Side-chain substitutions in a nanobody against acylphosphatase

The site on acylphosphatase posed a mixed chemical problem: a binder had to meet the exposed backbone of a β-strand while also fitting a neighbouring helix, across a surface of hydrocarbon, polar and acidic side chains. All structures and binding outcomes were computed rather than measured.

Target sequence: MNEQQQTRLTATVTGTVQGVGFRYYTRKRALALGLSGIASNRADGSVLIVAEGADRAVHELASWLGSAAAPGRVNDVDGSYGAPTGEFTDFSTE

Starting nanobody (VHH): QVQLQESGGGLVQAGGSLRLSCAASGNDSSLNAVGWYRQAPGKEREFVAAIFFNVVRLYADSVKGRFTISRDNAKNTVYLQMNSLKPEDTAVYYCASLKDDYWGQGTQVTVSS

Modelled complex:
């Protein structure tokens, strides 16, 4: 429907997701989908993902996060869709 | 082929609650990626919430904290629990299979002040 519309995903991923390559593979998947953004380890063991790009690409990243293809063990992803800021030119990790 | 049927819409006063249901039937009954969208008269259809694999739950900023999406795998049904309803939530609500781009016919939600 609005597949060319730009969208911002902000999501918190919980589970066994630090120290297992999760940020690396999230970046790899996001770049393959044409998304910009960041995946950040949080002090409580979760990963924060902010991703911007085409609405369909954001949906595909969300689907991937819940799939068996995501590394580690994802227990829950809670997030929101909103207006993009345009602040990202690449997809990084931290 | 997936056939989607929404139900649970109606008239409710502001501050009230409704629960919408999206039941899937047909040859392929997988609801691995389901979204709720809404459209008010004279406005474009907008995203409300989505659920992927009963693991990923995403919401529009305007409804987060008030709406909850969930899935009952045994009933092949996705629910949208809508609490603290406001007049601006008035719209036709559609469920959609995001993988296959199938849409239901919609259910009307009307929130009176």
């Amino acid at each position: 429907m609005n597949e060319q519309q730009q969208t911002r995903l902000t999501a918190t991923v919980t589970g066994t997701v630090q120290g297992v390559g999760f940020r690396y593979y999230t970046r790899k998947r996001a770049l393959a989908l044409g998304l910009s953004g960041i995946a950040s380890n949080r002090a409580d063991g979760s990963v924060l993902i902010v991703a911007e790009g085409a609405d369909r690409a954001v949906h595909e990243l969300a689907s991937w996060l819940g799939s068996a293809a995501a590394p580690g063990r994802v227990n829950d992803v809670d997030g929101s869709y909103g207006a993009p800021t345009g602040e990202f030119t690449d997809f990084s990790t931290e | 082929q997936v056939q989607l049927q929404e139900s649970g819409g109606g008239l409710v006063q502001a501050g009230g609650s409704l629960r919408l249901s999206c039941a899937a039937s047909g040859n392929d009954s997988s609801l691995n990626a389901v979204g709720w969208y809404r459209q008010a008269p004279g406005k474009e259809r907008e995203f409300v919430a989505a659920i992927f694999f009963n693991v990923v739950r995403l919401y529009a900023d305007s409804v987060k904290g008030r709406f909850t999406i969930s899935r009952d795998n045994a009933k092949n049904t996705v629910y949208l629990q809508m609490n603290s309803l406001k007049p601006e939530d008035t719209a036709v609500y559609y469920c959609a299979s995001l993988k296959d781009d199938y849409w239901g016919q919609g259910t009307q939600v009307t929130v009176s002040s």

Numbering is sequential along each chain, not by an antibody scheme. In the starting model, the binder's CDR2 loop formed backbone hydrogen bonds from Val55, Arg57 and Tyr59 to target Val77, Gly79 and Tyr81, while its Phe52 and Phe53 lay against the helix. Each variant was made from, and compared with, the incumbent, the best design up to that point.

Versus the starting design, Val56 to Phe was predicted to bind far worse. This CDR2 valine sat between helix and strand, against target Leu65 and Val77. The ring kept both contacts and added target Leu9 and Ala62, so the loss may reflect crowding in a space suited to a smaller side chain.

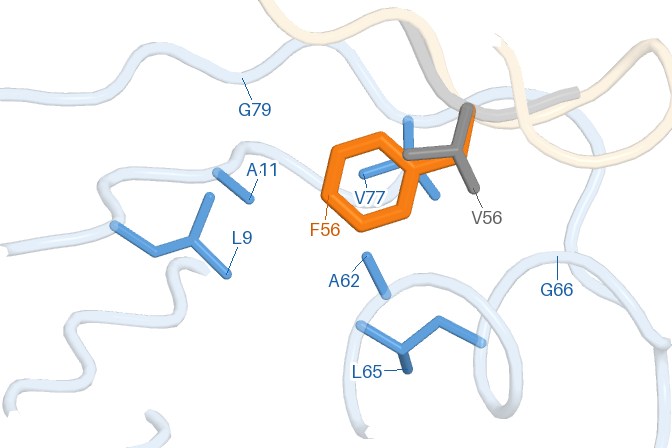
Val56 to Phe near target Leu9, Ala62, Leu65 and Val77, with the old side chain gray, the new one orange and target residues blue. The close-ups each come from a single predicted structure, whose polar contacts are dashed; a bond that most other predictions lack is treated as absent in the text.

Val56 to Gln in the binder greatly weakened predicted binding. No reliable pose emerged, leaving no new contacts to examine. A polar amide was plausibly a poor replacement for valine against the hydrocarbon of target Leu65 and Val77.

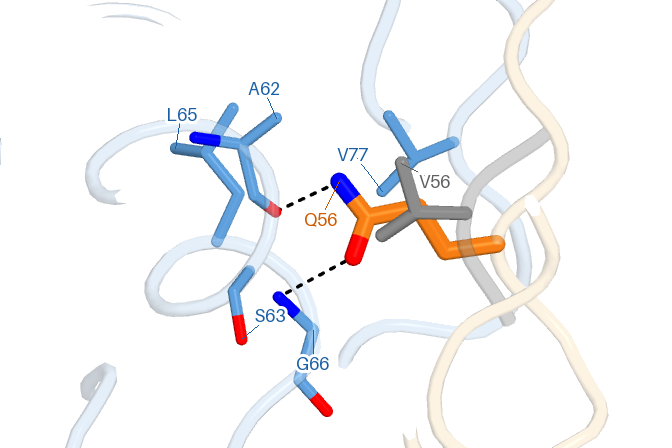
Val56 to Gln near target Ala62, Leu65 and Val77.

The Val55 to Lys variant looked like a worse binder in the prediction. Lysine kept the backbone bond to target Val77 and added a hydrogen bond to the target Val74 backbone, but gave up valine's contact with target Gly66. Binder Val56 also left target Leu65. The polar gain apparently did not repay the lost packing.

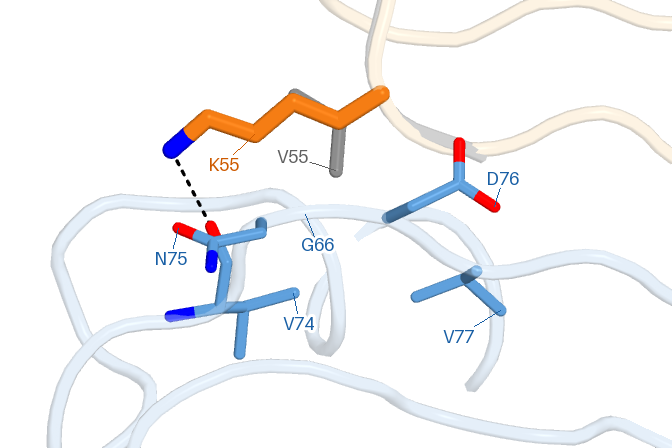
Val55 to Lys near target Gly66, Val74 and Val77.

With Leu58 to Ile, predicted binding improved, and the variant became the incumbent. Isoleucine retained leucine's contacts with target Leu9, Gly79 and Tyr81 and added Ser80. Its branching close to the backbone favors strand conformations, which may have suited this paired stretch of CDR2.

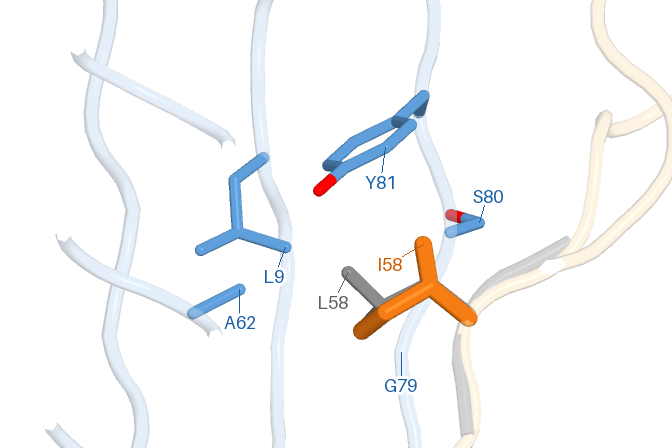
Leu58 to Ile near target Leu9, Gly79, Ser80 and Tyr81.

Versus the incumbent, Phe52 to Thr together with Arg57 to Tyr was predicted to bind worse. Phenylalanine had covered target Ala62 and Ser63, whereas threonine only grazed Ser63. Tyrosine preserved the backbone bonds at position 57 but lost arginine's salt bridge to target Asp76. Either loss could have been responsible.

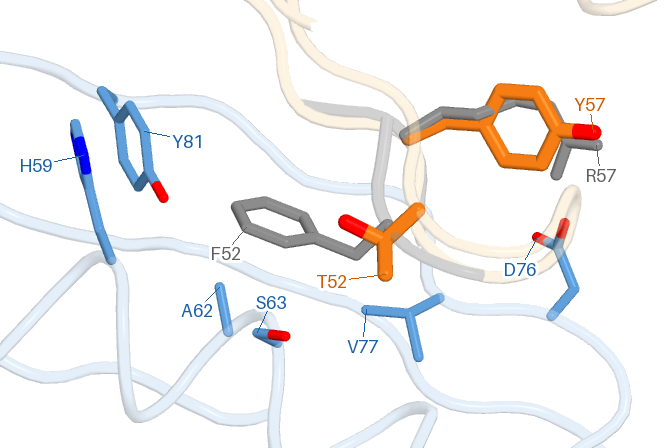
Phe52 to Thr and Arg57 to Tyr near target Ala62, Ser63 and Asp76.

Val55 to Pro sharply weakened computed binding. The backbone bond to target Val77 survived, but valine's contacts with target Gly66 and Asp76 vanished, and binder Phe52 and Phe53 lost helix contacts. Proline's constrained backbone probably reshaped the loop, at a cost that new contacts from binder Asn54 and Ile58 did not offset.

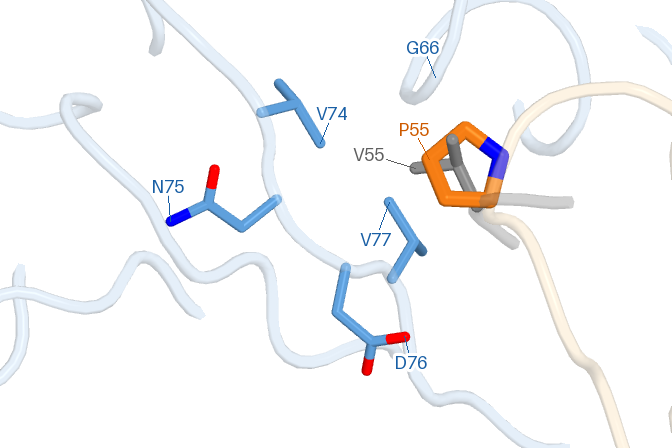
Val55 to Pro near target Gly66, Asp76 and Val77.

The variant combining Phe53 to Asn with Ile58 to Pro looked like a far worse binder in the prediction, and could not be placed reliably. Phe53 had rested on target Gly66 and Ser67, and Ile58 along the strand. Proline tends to disrupt strand pairing, but the two substitutions were not tested separately.

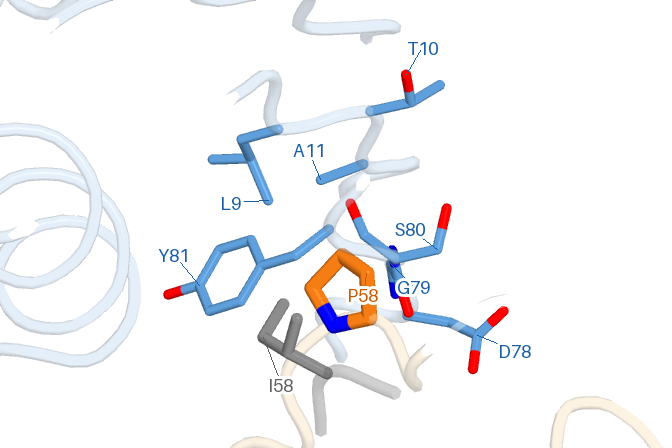
Ile58 to Pro, laid onto the earlier design's pose, near target Leu9, Gly79, Ser80 and Tyr81.

When it came to Tyr59 to Val, predicted binding stayed about where it was, and tyrosine was retained. Both residues bonded to target Gly79 and Tyr81 through the backbone, suggesting that the ring mattered little. The variant also tolerated losing a few other contacts, including the salt bridge from binder Lys64 to target Asp78.

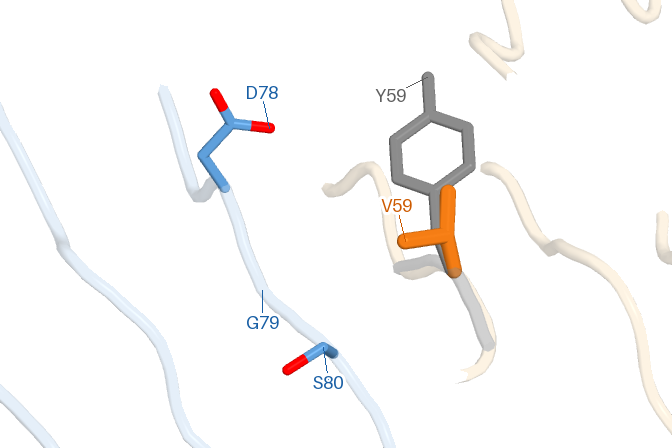
Tyr59 to Val near target Asp78, Gly79 and Ser80.

Versus the incumbent, Phe52 to Tyr was predicted to bind better, and it was carried forward. The ring still lay against target Ala62 and Ser63, and the residue now formed hydrogen bonds to target His59 and Tyr81. The added hydroxyl thus appeared to link helix and strand without sacrificing packing.

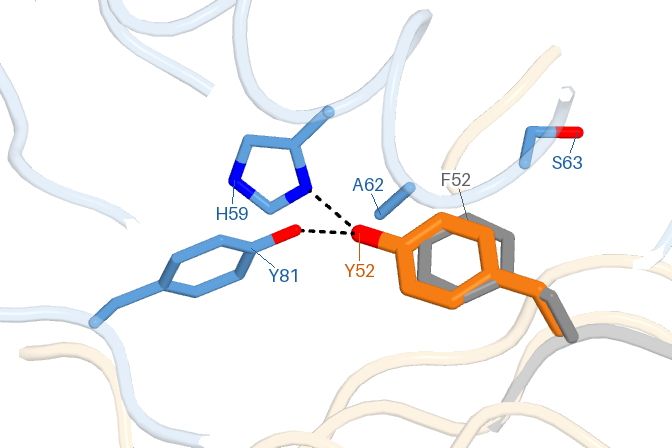
Phe52 to Tyr near target His59, Ala62, Ser63 and Tyr81.

Tyr52 to Asp in the binder greatly weakened modelled binding. Aspartate hydrogen-bonded to target Ser63 but lost the ring's packing and the bonds to target His59 and Tyr81. Binder Phe53 and Val55 also came away from the helix. A short, charged side chain seemed unable to span this surface.

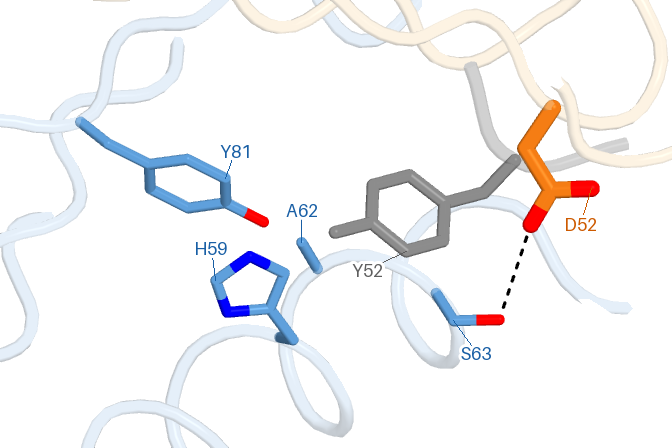
Tyr52 to Asp near target His59, Ala62, Ser63 and Tyr81.

The Val55 to Ile variant looked neither better nor worse in predicted binding, and valine stayed. Isoleucine kept the contact with target Gly66 and the backbone bond to Val77, exchanging target Asn75 for Val74. The extra carbon evidently fitted without adding much.

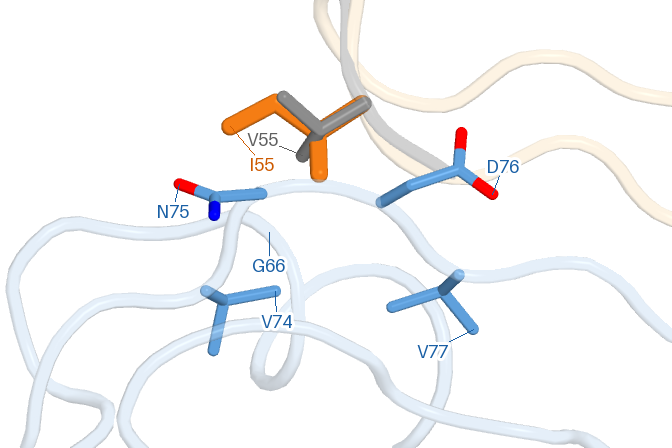
Val55 to Ile near target Gly66, Val74, Asn75 and Val77.

For Ile58 to His, predicted binding became far worse, and no dependable pose was found. A polar imidazole probably could not reproduce the aliphatic fit that isoleucine, and leucine before it, made against target Leu9 and Tyr81.

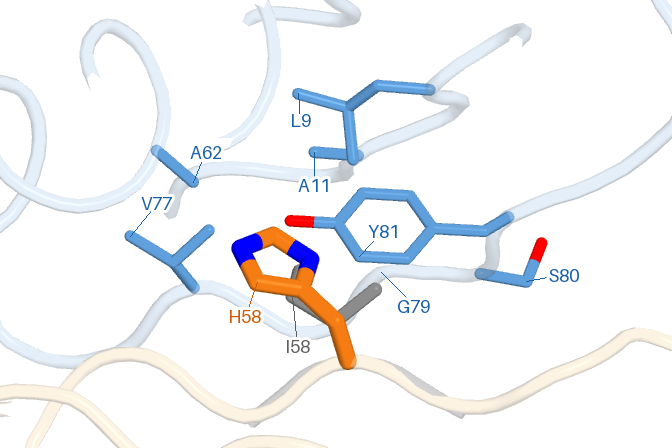
Ile58 to His near target Leu9, Gly79 and Tyr81.

Versus the incumbent, Tyr52 to Asn with Val55 to Arg was predicted to bind far worse. Asparagine made only glancing contact with target Ser63, forfeiting tyrosine's packing and hydrogen bonds. Arginine bonded to the backbone of target Val74 and Asn75 but left Gly66, and binder Phe53 and Val56 lost helix contacts. Both changes resembled earlier unfavorable ones, though their shares could not be separated.

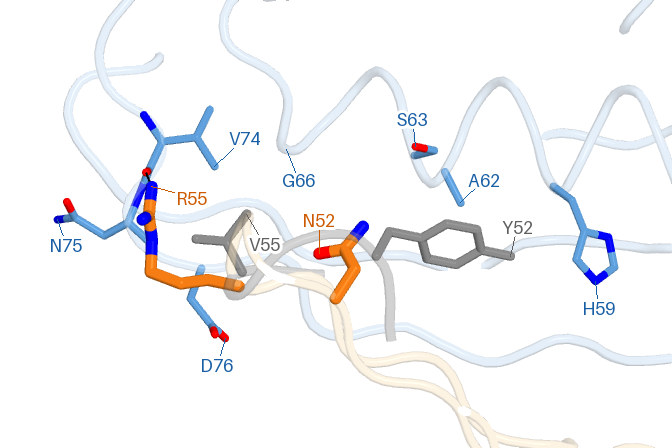
Tyr52 to Asn and Val55 to Arg near target His59, Ser63, Gly66, Val74 and Asn75.

Ala33 to Glu with Phe53 to Gly strengthened predicted binding, and the pair entered the incumbent. In CDR1, where alanine had made no steady contact, glutamate reached a hydrogen bond with target Ser63. Glycine gave up the ring's contacts with target Gly66 and Ser67, while binder Val55 and Val56 left target Gly66 and Leu65, respectively. The new bond or a freer loop may have outweighed these losses, but neither substitution was isolated.

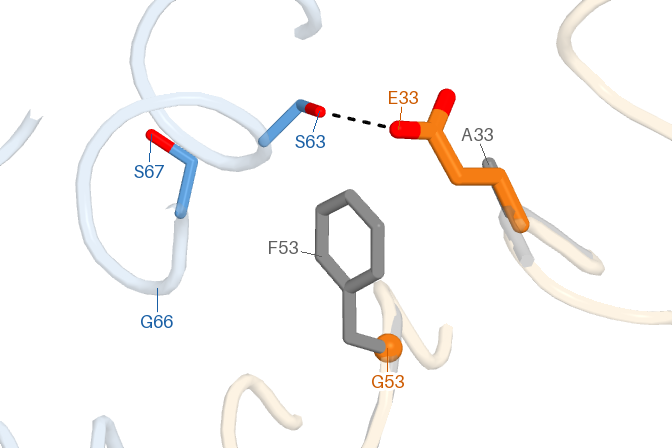
Ala33 to Glu and Phe53 to Gly near target Ser63, Gly66 and Ser67.

In this new background, the Val55 to Ile variant again looked about equal in predicted binding and was not adopted. Isoleucine added target Gly66 and Val74 to valine's contact with Asn75, but the wider contact brought no evident benefit.

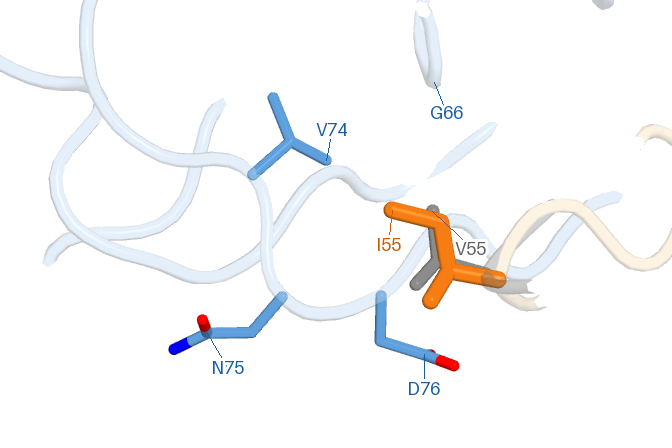
Val55 to Ile near target Gly66, Val74 and Asn75.

As for Val56 to Phe in the same background, computed binding fell steeply. The ring added target Leu65 and Gly66 to valine's contacts with Ala62 and Val77, while binder Lys64 lost touch with target Gly79. As before, more contacts accompanied a poorer outcome, consistent with excess bulk.

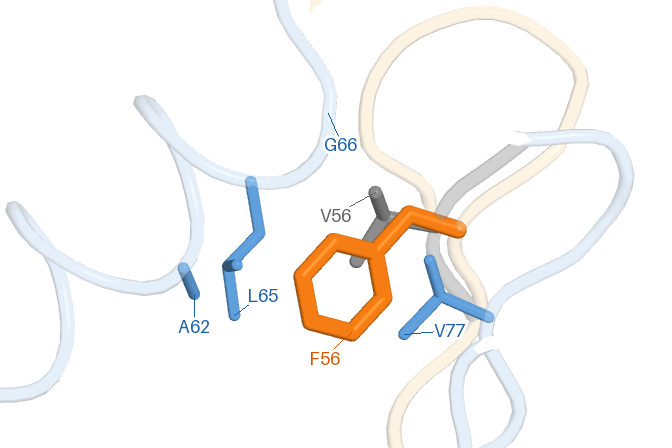
Val56 to Phe near target Ala62, Leu65, Gly66 and Val77.

The best design carried Ala33 to Glu, Phe52 to Tyr, Phe53 to Gly and Leu58 to Ile. It had a confidently modelled interface and was predicted to bind far better than the starting nanobody.

Final sequence: QVQLQESGGGLVQAGGSLRLSCAASGNDSSLNEVGWYRQAPGKEREFVAAIYGNVVRIYADSVKGRFTISRDNAKNTVYLQMNSLKPEDTAVYYCASLKDDYWGQGTQVTVSS

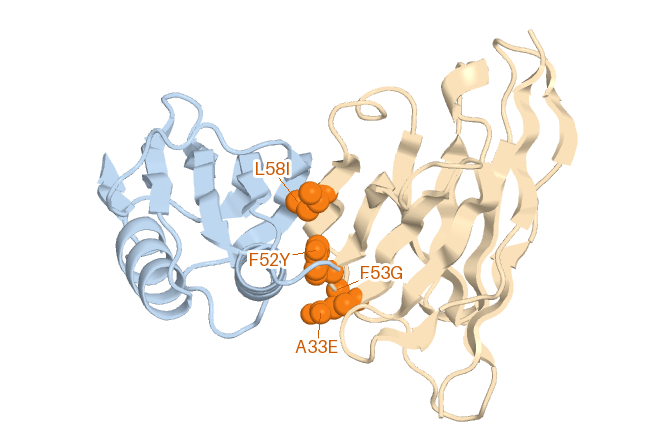
The final complex, with the target pale blue, the binder pale orange and side chains that differ from the start as orange spheres.

Overall, the predictions favored a binder whose CDR2 backbone paired with target Val77, Gly79 and Tyr81 through positions 55, 57 and 59. The side chains that fared best were a compact valine at 56 between helix and strand, isoleucine at 58 against target Leu9 and Tyr81, and tyrosine at 52, covering the helix while bonding to target His59 and Tyr81. Position 55 accepted valine or isoleucine, and 59 tyrosine or valine. Glu33 and Gly53 were supported only as a pair. Arg57 kept its salt bridge to target Asp76, and framework Phe47, Asp61 and Lys64 lined the strand, but their individual worth was untested. The predictions disfavored bulk or polarity at 56, histidine at 58, short polar residues at 52, and proline or long cationic side chains at 55, even where these made new contacts.